Antibody mutations against a Pseudomonadota carrier domain

An aspartate flanked by two more aspartates marks the acidic loop at this site, next to a hydrophobic patch. The target is a carrier domain-containing protein from Pseudomonadota, and the binder is an antibody Fv. All structures and outcomes here are computed, and none has been checked by experiment.

Target: MNENTVGTHTIDEIILIISEVLQLSDRVRQRMTAETQLLGAVPEFDSMAVVSVITALEEHYGFVIDDDEVEASTFETVGSLVDFVNGKLL

Starting design: VH: EVKLLESGPGLVAPSESLSITCTISGFSRPVPSISWIRQPPGKGLEWLGVIFRKGRTRFNSLFKSRLSITRDNSKSQVFLEMDSLQTDDTAMYYCAKTGYFSILDYWGQGTSVTVSS VL: EIVMTQSPKFMSTSIGDRVNITCKATQNVGFSLTWYQQKPGQSPQALIFLAAILYTGVPARFTGSGSGTDFTLTINNVKSEDLADYFCLQALNGIMTFGSGTKLEIK

Folding the sequences together gives this model.
């Protein structure tokens, strides 16, 4: 994984990860943007989904997420999650 | 399993300082983020502050001028220092592990501190 | 600076009842809200995090709802072991504030 190219494609990768974990339809996935809300807007986003997304991010990007690094704001929108991931990759 | 144990002085004279140690065991290193919480007798919970894994701290603004939180990873310990205690600082003092989403998921049993002359 | 106000302060209920406990924030805290249960003589235990997500091992009769400033903990089919104090906790930007607390008594 090349750290220098992450910012360009990170949103597409994160949308795919979220869609796979939550088993979202292709129609829902294709409409997702940085402004798409996650918490409170996607009923599939439960305790198992949150942990599965964290695990999938760790596996995909090869970093470790400490317990204290993740806040509710991290999962507010697709964009906030992208920002968190970009911060980890620097 | 993860365990936290508070150790404190029990009795403190007014205007003196409080020092409490949280000893943490049962998890991989380094020592996790630890919050301090107190509960005056018969009253609710008050969050005092947190020290993160990397040593950064955040404090409840009501207590910030009197608090210090430090950590010693080699001993698996976190320390709470509070200055200028008064009788209304009498409380049960807890340390708790701060996890994902700021959940306080593991708590110690607490240590009772009485401020009296 | 964010104040969390719980209602009611006291509630007496019967086994089998449905109970609602509310928590109101003075500012928008999004979903950054956790509910805790403290049984007599015990340390608090997490029930619900991110306003509505059940913590591991918590019975499904506990539910949480709300976002922003208004939050509710609901206990369905109250049982004798639910005798406890209940607290909400907001944690916006890593600064935490507990609600004032609700004492639930079982008749």
């Amino acid at each position: 994984m090349n750290e220098n190219t992450v910012g360009t494609h990170t949103i597409d990768e994160i949308i795919l990860i979220i869609s796979e974990v939550l088993q979202l339809s292709d129609r829902v996935r294709q409409r997702m943007t940085a402004e798409t809300q996650l918490l409170g807007a996607v009923p599939e986003f439960d305790s198992m989904a949150v942990v599965s997304v964290i695990t999938a991010l760790e596996e995909h990007y090869g970093f470790v997420i400490d317990d204290d690094e993740v806040e509710a704001s991290t999962f507010e929108t697709v964009g906030s999650l992208v920002d968190f991931v970009n911060g980890k990759l620097l | 399993e993860v365990k936290l144990l508070e150790s404190g002085p029990g009795l403190v004279a007014p205007s003196e300082s409080l020092s409490i140690t949280c000893t943490i065991s049962g998890f991989s290193r380094p020592v996790p983020s630890i919050s301090w919480i107190r509960q005056p007798p018969g009253k609710g919970l008050e969050w005092l502050g947190v020290i993160f894994r990397k040593g950064r701290t955040r404090f409840n603004s009501l207590f910030k001028s009197r608090l210090s939180i430090t950590r010693d990873n080699s001993k698996s310990q976190v320390f709470l220092e509070m200055d200028s205690l008064q009788t209304d600082d009498t409380a049960m003092y807890y340390c708790a592990k701060t996890g994902y989403f700021s959940i306080l998921d593991y708590w110690g049993q607490g240590t009772s501190v009485t401020v009296s002359s | 600076e964010i104040v969390m106000t719980q209602s009611p302060k006291f509630m007496s209920t019967s086994i089998g009842d449905r109970v609602n406990i509310t928590c109101k924030a003075t500012q928008n805290v999004g979903f950054s809200l956790t509910w805790y249960q403290q049984k007599p003589g015990q340390s608090p235990q997490a029930l619900i995090f991110l306003a509505a997500i059940l913590y591991t091992g918590v019975p499904a009769r506990f539910t949480g709802s709300g976002s922003g400033t208004d939050f509710t903990l609901t206990i369905n089919n109250v049982k004798s072991e639910d005798l406890a104090d209940y607290f909400c906790l907001q944690a916006l930007n890593g600064i935490m504030t507990f609600g004032s607390g609700t004492k639930l008594e079982i008749k």

Numbering runs sequentially along each chain. Antibody residues are labelled heavy or light, and all others belong to the target. Each design is compared with the baseline, the best design up to that point.

The first design pairs heavy R56K in CDR-H2 with light A91S in CDR-L3, where neither original residue has a steady target contact. It outperforms the start in silico and becomes the baseline. Neither replacement makes a lasting contact either, so the gain is unexplained.

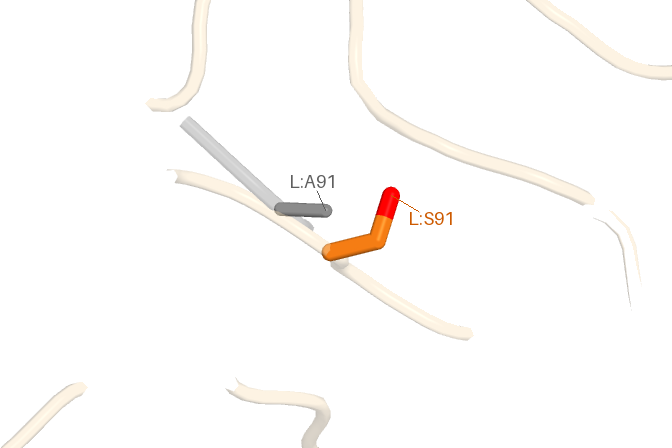
Light A91S, with no target residue near enough to draw; close-ups show old side chains in gray, new ones in orange and target residues in blue. These views use one predicted model apiece and draw its polar contacts as dashes; the text goes by what most predictions agree on, which may be fewer bonds.

Heavy S33D in CDR-H1 replaces a serine hydrogen-bonded to Asp68, and heavy G99D in CDR-H3 replaces a glycine that grazes Asp67. Predicted binding is much weaker, and no reliable pose emerges. Adding carboxylates beside the acidic loop probably causes repulsion, though the blame cannot be divided.

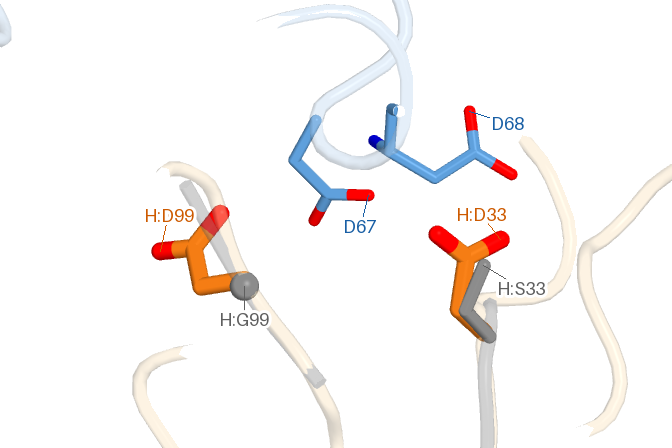
Heavy S33D and G99D laid onto the earlier design's pose, with Asp67 and Asp68.

Heavy S33R changes the same serine, the partner of Asp68, on its own. This design underperforms in silico. The arginine hydrogen-bonds to the Asp67 backbone and rests against Asp68, while heavy Arg53 loses its hold on Asp68 and gains a salt bridge to Asp66. Size may matter more here than complementary charge.

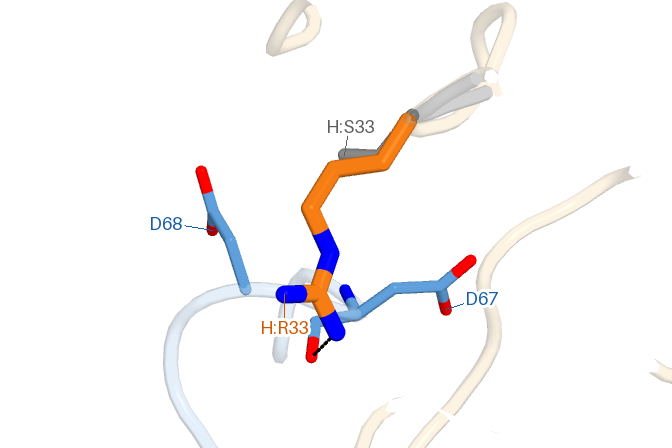
Heavy S33R with Asp67 and Asp68.

Heavy Y100V alters a CDR-H3 tyrosine lying against Ile54, Asp67 and Val70, and light Y55F a CDR-L2 tyrosine that brushes Ser47. The pair is predicted to be very harmful and yields no dependable pose. Valine's shorter reach is a plausible cause, although the light mutation may contribute.

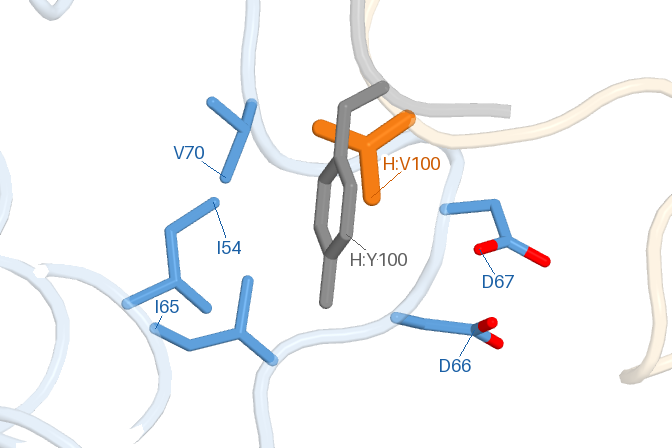
Heavy Y100V with Ile54, Ile65, Asp66, Asp67 and Val70.

Heavy K54I swaps a CDR-H2 lysine at the edge of Asp66 for a branched hydrocarbon. Predicted binding is far weaker, with no convincing placement of the antibody. The lysine's charge may attract the acidic loop even without close contact.

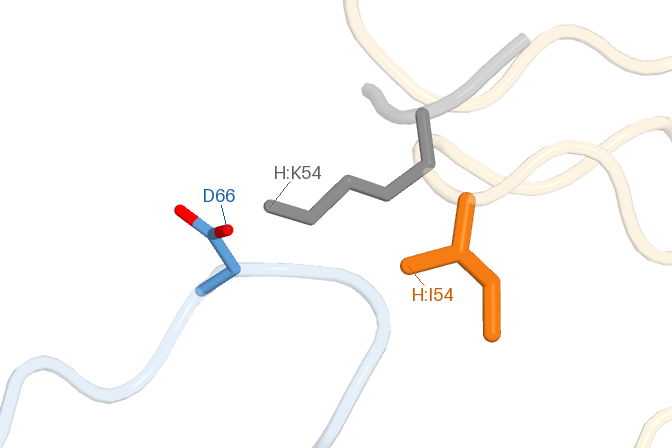
Heavy K54I with Asp66.

Heavy Y100G removes the side chain that covers Ile54, Asp67 and Val70. The design underperforms severely in silico, and its pose is uncertain. This lone mutation shows that the tyrosine matters, probably by burying hydrophobic surface, though glycine may also loosen the loop.

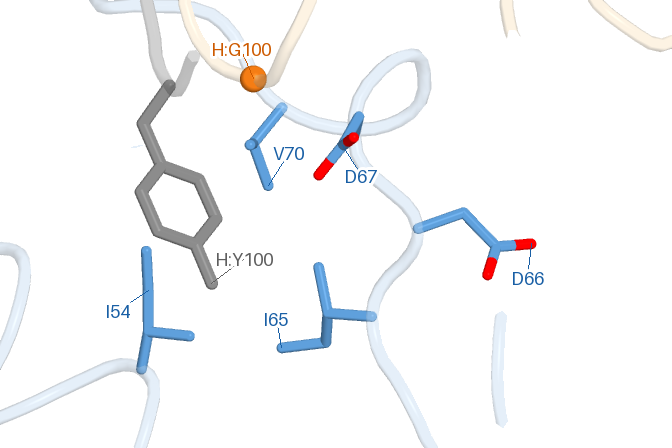
Heavy Y100G with Ile54, Ile65, Asp66, Asp67 and Val70.

Light G94F puts a ring on a CDR-L3 glycine that has no regular target contact. It is predicted to be helpful and joins the baseline. The phenylalanine lies against Asp68 and Glu71, and light Asn93 gains a backbone hydrogen bond to Glu71. The ring likely covers the nonpolar stems of these acidic side chains and steadies its own loop.

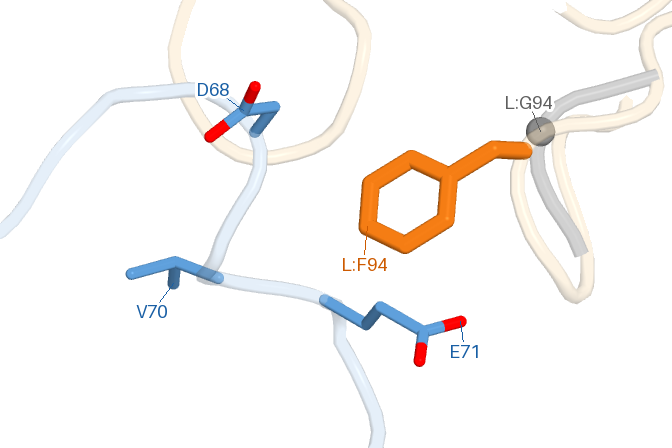
Light G94F with Asp68, Val70 and Glu71.

Heavy F101N is combined with light F94Y. Heavy Phe101, in CDR-H3, nestles among Val50, Val70, Glu71, Ala72 and Phe75 and shares a backbone hydrogen bond with Val70, while light Phe94 meets Asp68 and Glu71. Predicted binding is much weaker, and no trustworthy pose results. A small polar amide seems ill suited to the hydrophobic patch, but the added light-chain hydroxyl could also matter.

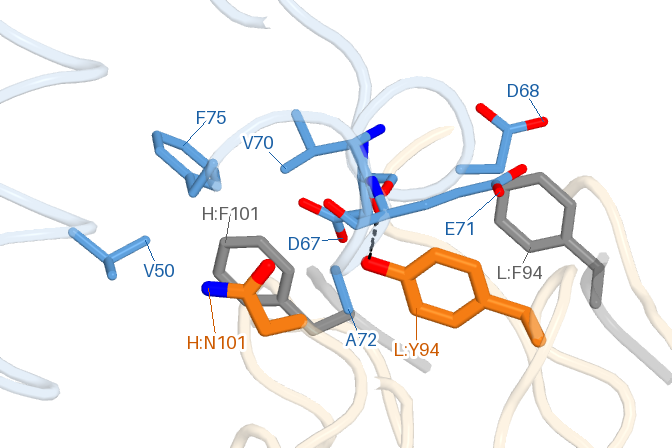
Heavy F101N and light F94Y with Val50, Asp67, Asp68, Val70, Glu71, Ala72 and Phe75.

Heavy K54H changes the lysine bordering Asp66, and light F94V the ring on Asp68 and Glu71. Together they underperform by a wide margin in silico. Histidine hydrogen-bonds to Asp68, but valine only skims Glu71 and the light Asn93 bond disappears. The new bond apparently cannot offset reduced positive charge and packing.

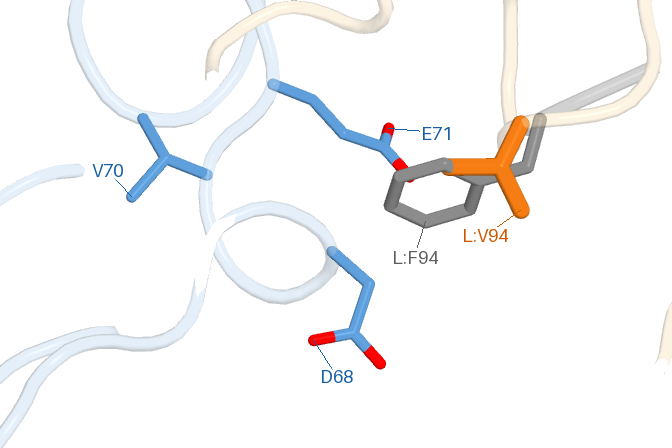
Light F94V with Asp68, Val70 and Glu71.

Heavy R53K replaces a CDR-H2 arginine that leans on Asp66 and forms a salt bridge with Asp67, while light F94G removes the ring from Asp68 and Glu71. The combination is predicted to be harmful. Lysine scarcely reaches Asp67, glycine has no stable contact, and the light Asn93 bond is lost. Arginine's broader charged group may fit better, but undoing G94F could explain the decline alone.

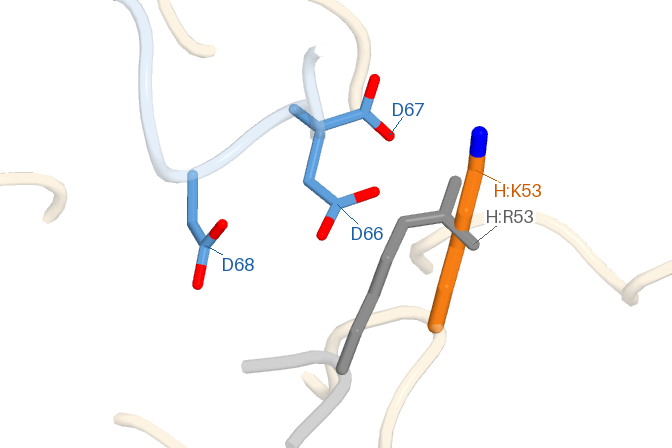
Heavy R53K with Asp66, Asp67 and Asp68.

Light F49L changes a framework ring resting on Ser47, alongside light F94V at the contact with Asp68 and Glu71. Predicted binding is weaker. Leucine does not stay on the target, valine packs only against Glu71, and light Asn93 again loses its bond. Both smaller side chains cover less surface, so either could be responsible.

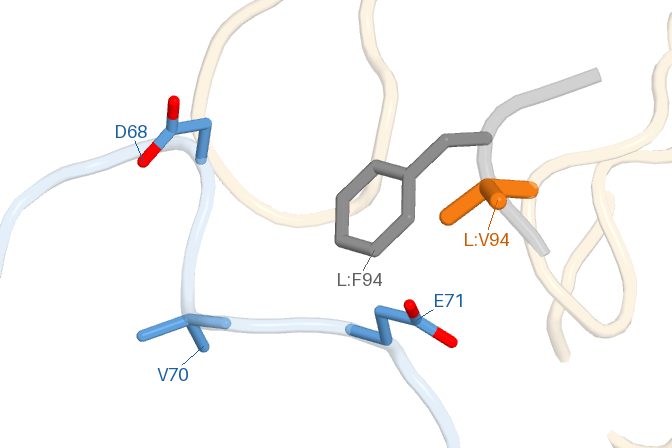
Light F94V with Asp68, Val70 and Glu71.

Heavy K54E reverses the charge beside Asp66, and light L50F enlarges a CDR-L2 leucine seated against Leu39 and Ala72. In silico the design underperforms badly, without a credible pose. Repulsion would fit the other heavy Lys54 replacements, although crowding by the new ring is also possible.

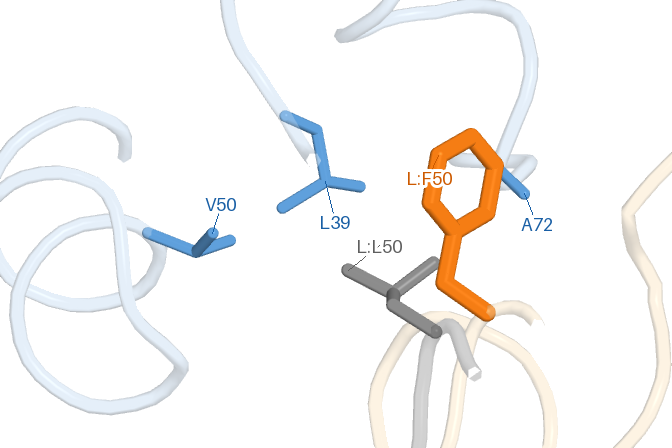
Light L50F with Leu39, Val50 and Ala72.

Heavy S33N replaces the serine, which in this baseline only grazes Asp67 and Asp68. The mutation is predicted to be very harmful. Asparagine touches them just as lightly, heavy Arg53 and Lys54 gain salt bridges to Asp66, and heavy Phe101 loses its backbone bond to Val70. These shifts do not clearly explain the drop, but every replacement tried here is larger than serine, suggesting limited room.

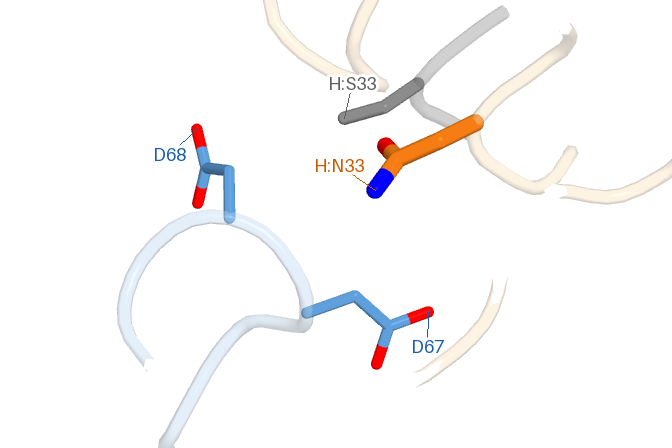
Heavy S33N with Asp67 and Asp68.

Heavy Y100R exchanges the tyrosine on Ile54, Asp67 and Val70, while light F94G strips the ring from Asp68 and Glu71. Predicted binding is weaker. The arginine still reaches Ile54 and forms a salt bridge with Asp67, but misses Val70. Heavy Arg53 shifts its bridge from Asp67 to Asp66, and the light Phe94 and Asn93 contacts vanish. A long side chain may partly substitute for tyrosine, though the paired reversion obscures its effect.

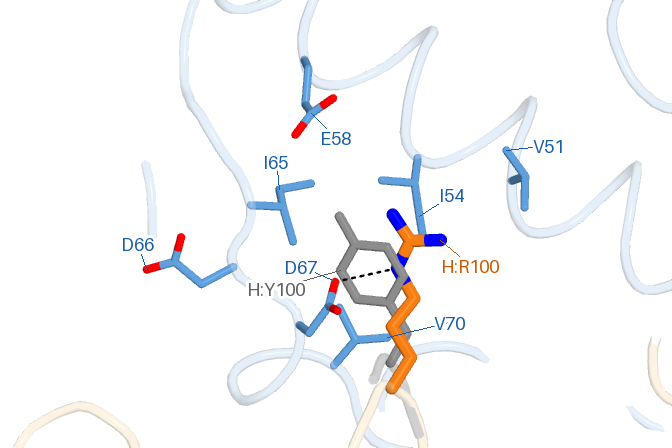
Heavy Y100R with Val51, Ile54, Glu58, Ile65, Asp66, Asp67 and Val70.

Heavy F101Y adds a hydroxyl to the ring among Val50, Val70, Glu71, Ala72 and Phe75, and light F31H changes a CDR-L1 ring lying on Leu39 and Gly40. The design heavily underperforms in silico, leaving the pose unresolved. Both mutations bring polar atoms to largely nonpolar contacts, which may be costly at either site.

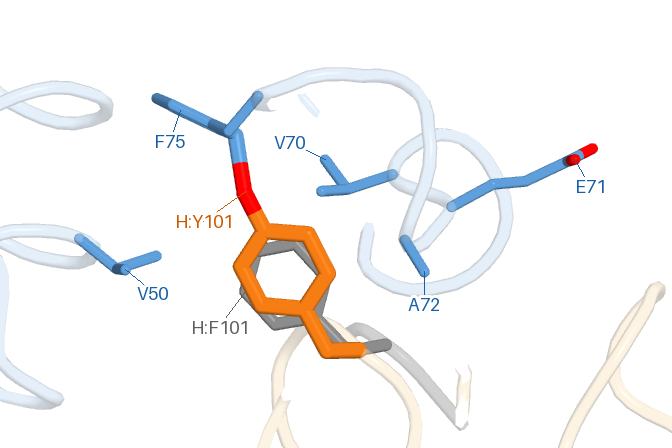
Heavy F101Y with Val50, Val70, Glu71, Ala72 and Phe75.

Heavy I34V in CDR-H1 and heavy T57K in CDR-H2 change residues with no persistent target contact. Predicted binding is stronger, and both enter the baseline. Neither new residue settles on the target, but heavy Phe52 now meets Asp67, and heavy Arg53 and Lys54 form salt bridges with Asp66, while heavy Phe101 loses its backbone bond to Val70. Extra positive charge or a subtle loop adjustment may help. Similar contact shifts accompany heavy S33N, so the explanation is tentative.

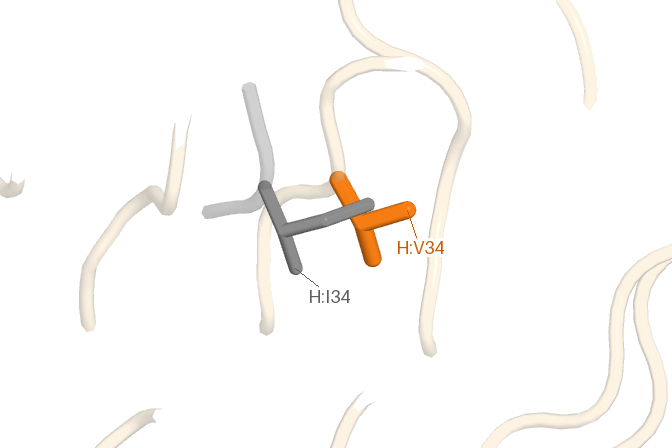
Heavy I34V, with no target residue near enough to draw.

This last baseline is the best design overall, carrying heavy I34V, R56K and T57K and light A91S and G94F. It far outperforms the start in silico, with a confidently modelled interface in which heavy Lys56 also forms a salt bridge with Asp68.

Final design: VH: EVKLLESGPGLVAPSESLSITCTISGFSRPVPSVSWIRQPPGKGLEWLGVIFRKGKKRFNSLFKSRLSITRDNSKSQVFLEMDSLQTDDTAMYYCAKTGYFSILDYWGQGTSVTVSS VL: EIVMTQSPKFMSTSIGDRVNITCKATQNVGFSLTWYQQKPGQSPQALIFLAAILYTGVPARFTGSGSGTDFTLTINNVKSEDLADYFCLQSLNFIMTFGSGTKLEIK

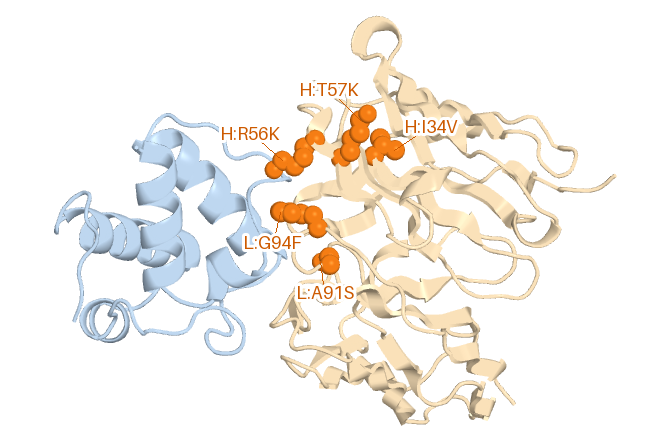
The whole final complex, with the target pale blue, the binder pale orange and side chains that differ from the start as orange spheres.

The predictions favor an aromatic core bordered by positive charge. Heavy Tyr100 covers Ile54 and Val70, heavy Phe101 occupies the patch around Val50, Ala72 and Phe75, and light Phe94 adds a ring against Asp68, Val70 and Glu71. Asp66, Asp67 and Asp68 are best met by basic side chains at heavy 53, 54 and 56, with a small serine at heavy 33. Light Phe31, Phe49 and Leu50 supply hydrophobic packing near Leu39, Ser47 and Ala72, although they are tested only in paired mutations.

The predictions disfavor acidic residues facing the acidic loop, loss of the charge at heavy 54, larger side chains at heavy 33, and smaller or more polar replacements for the contacting rings.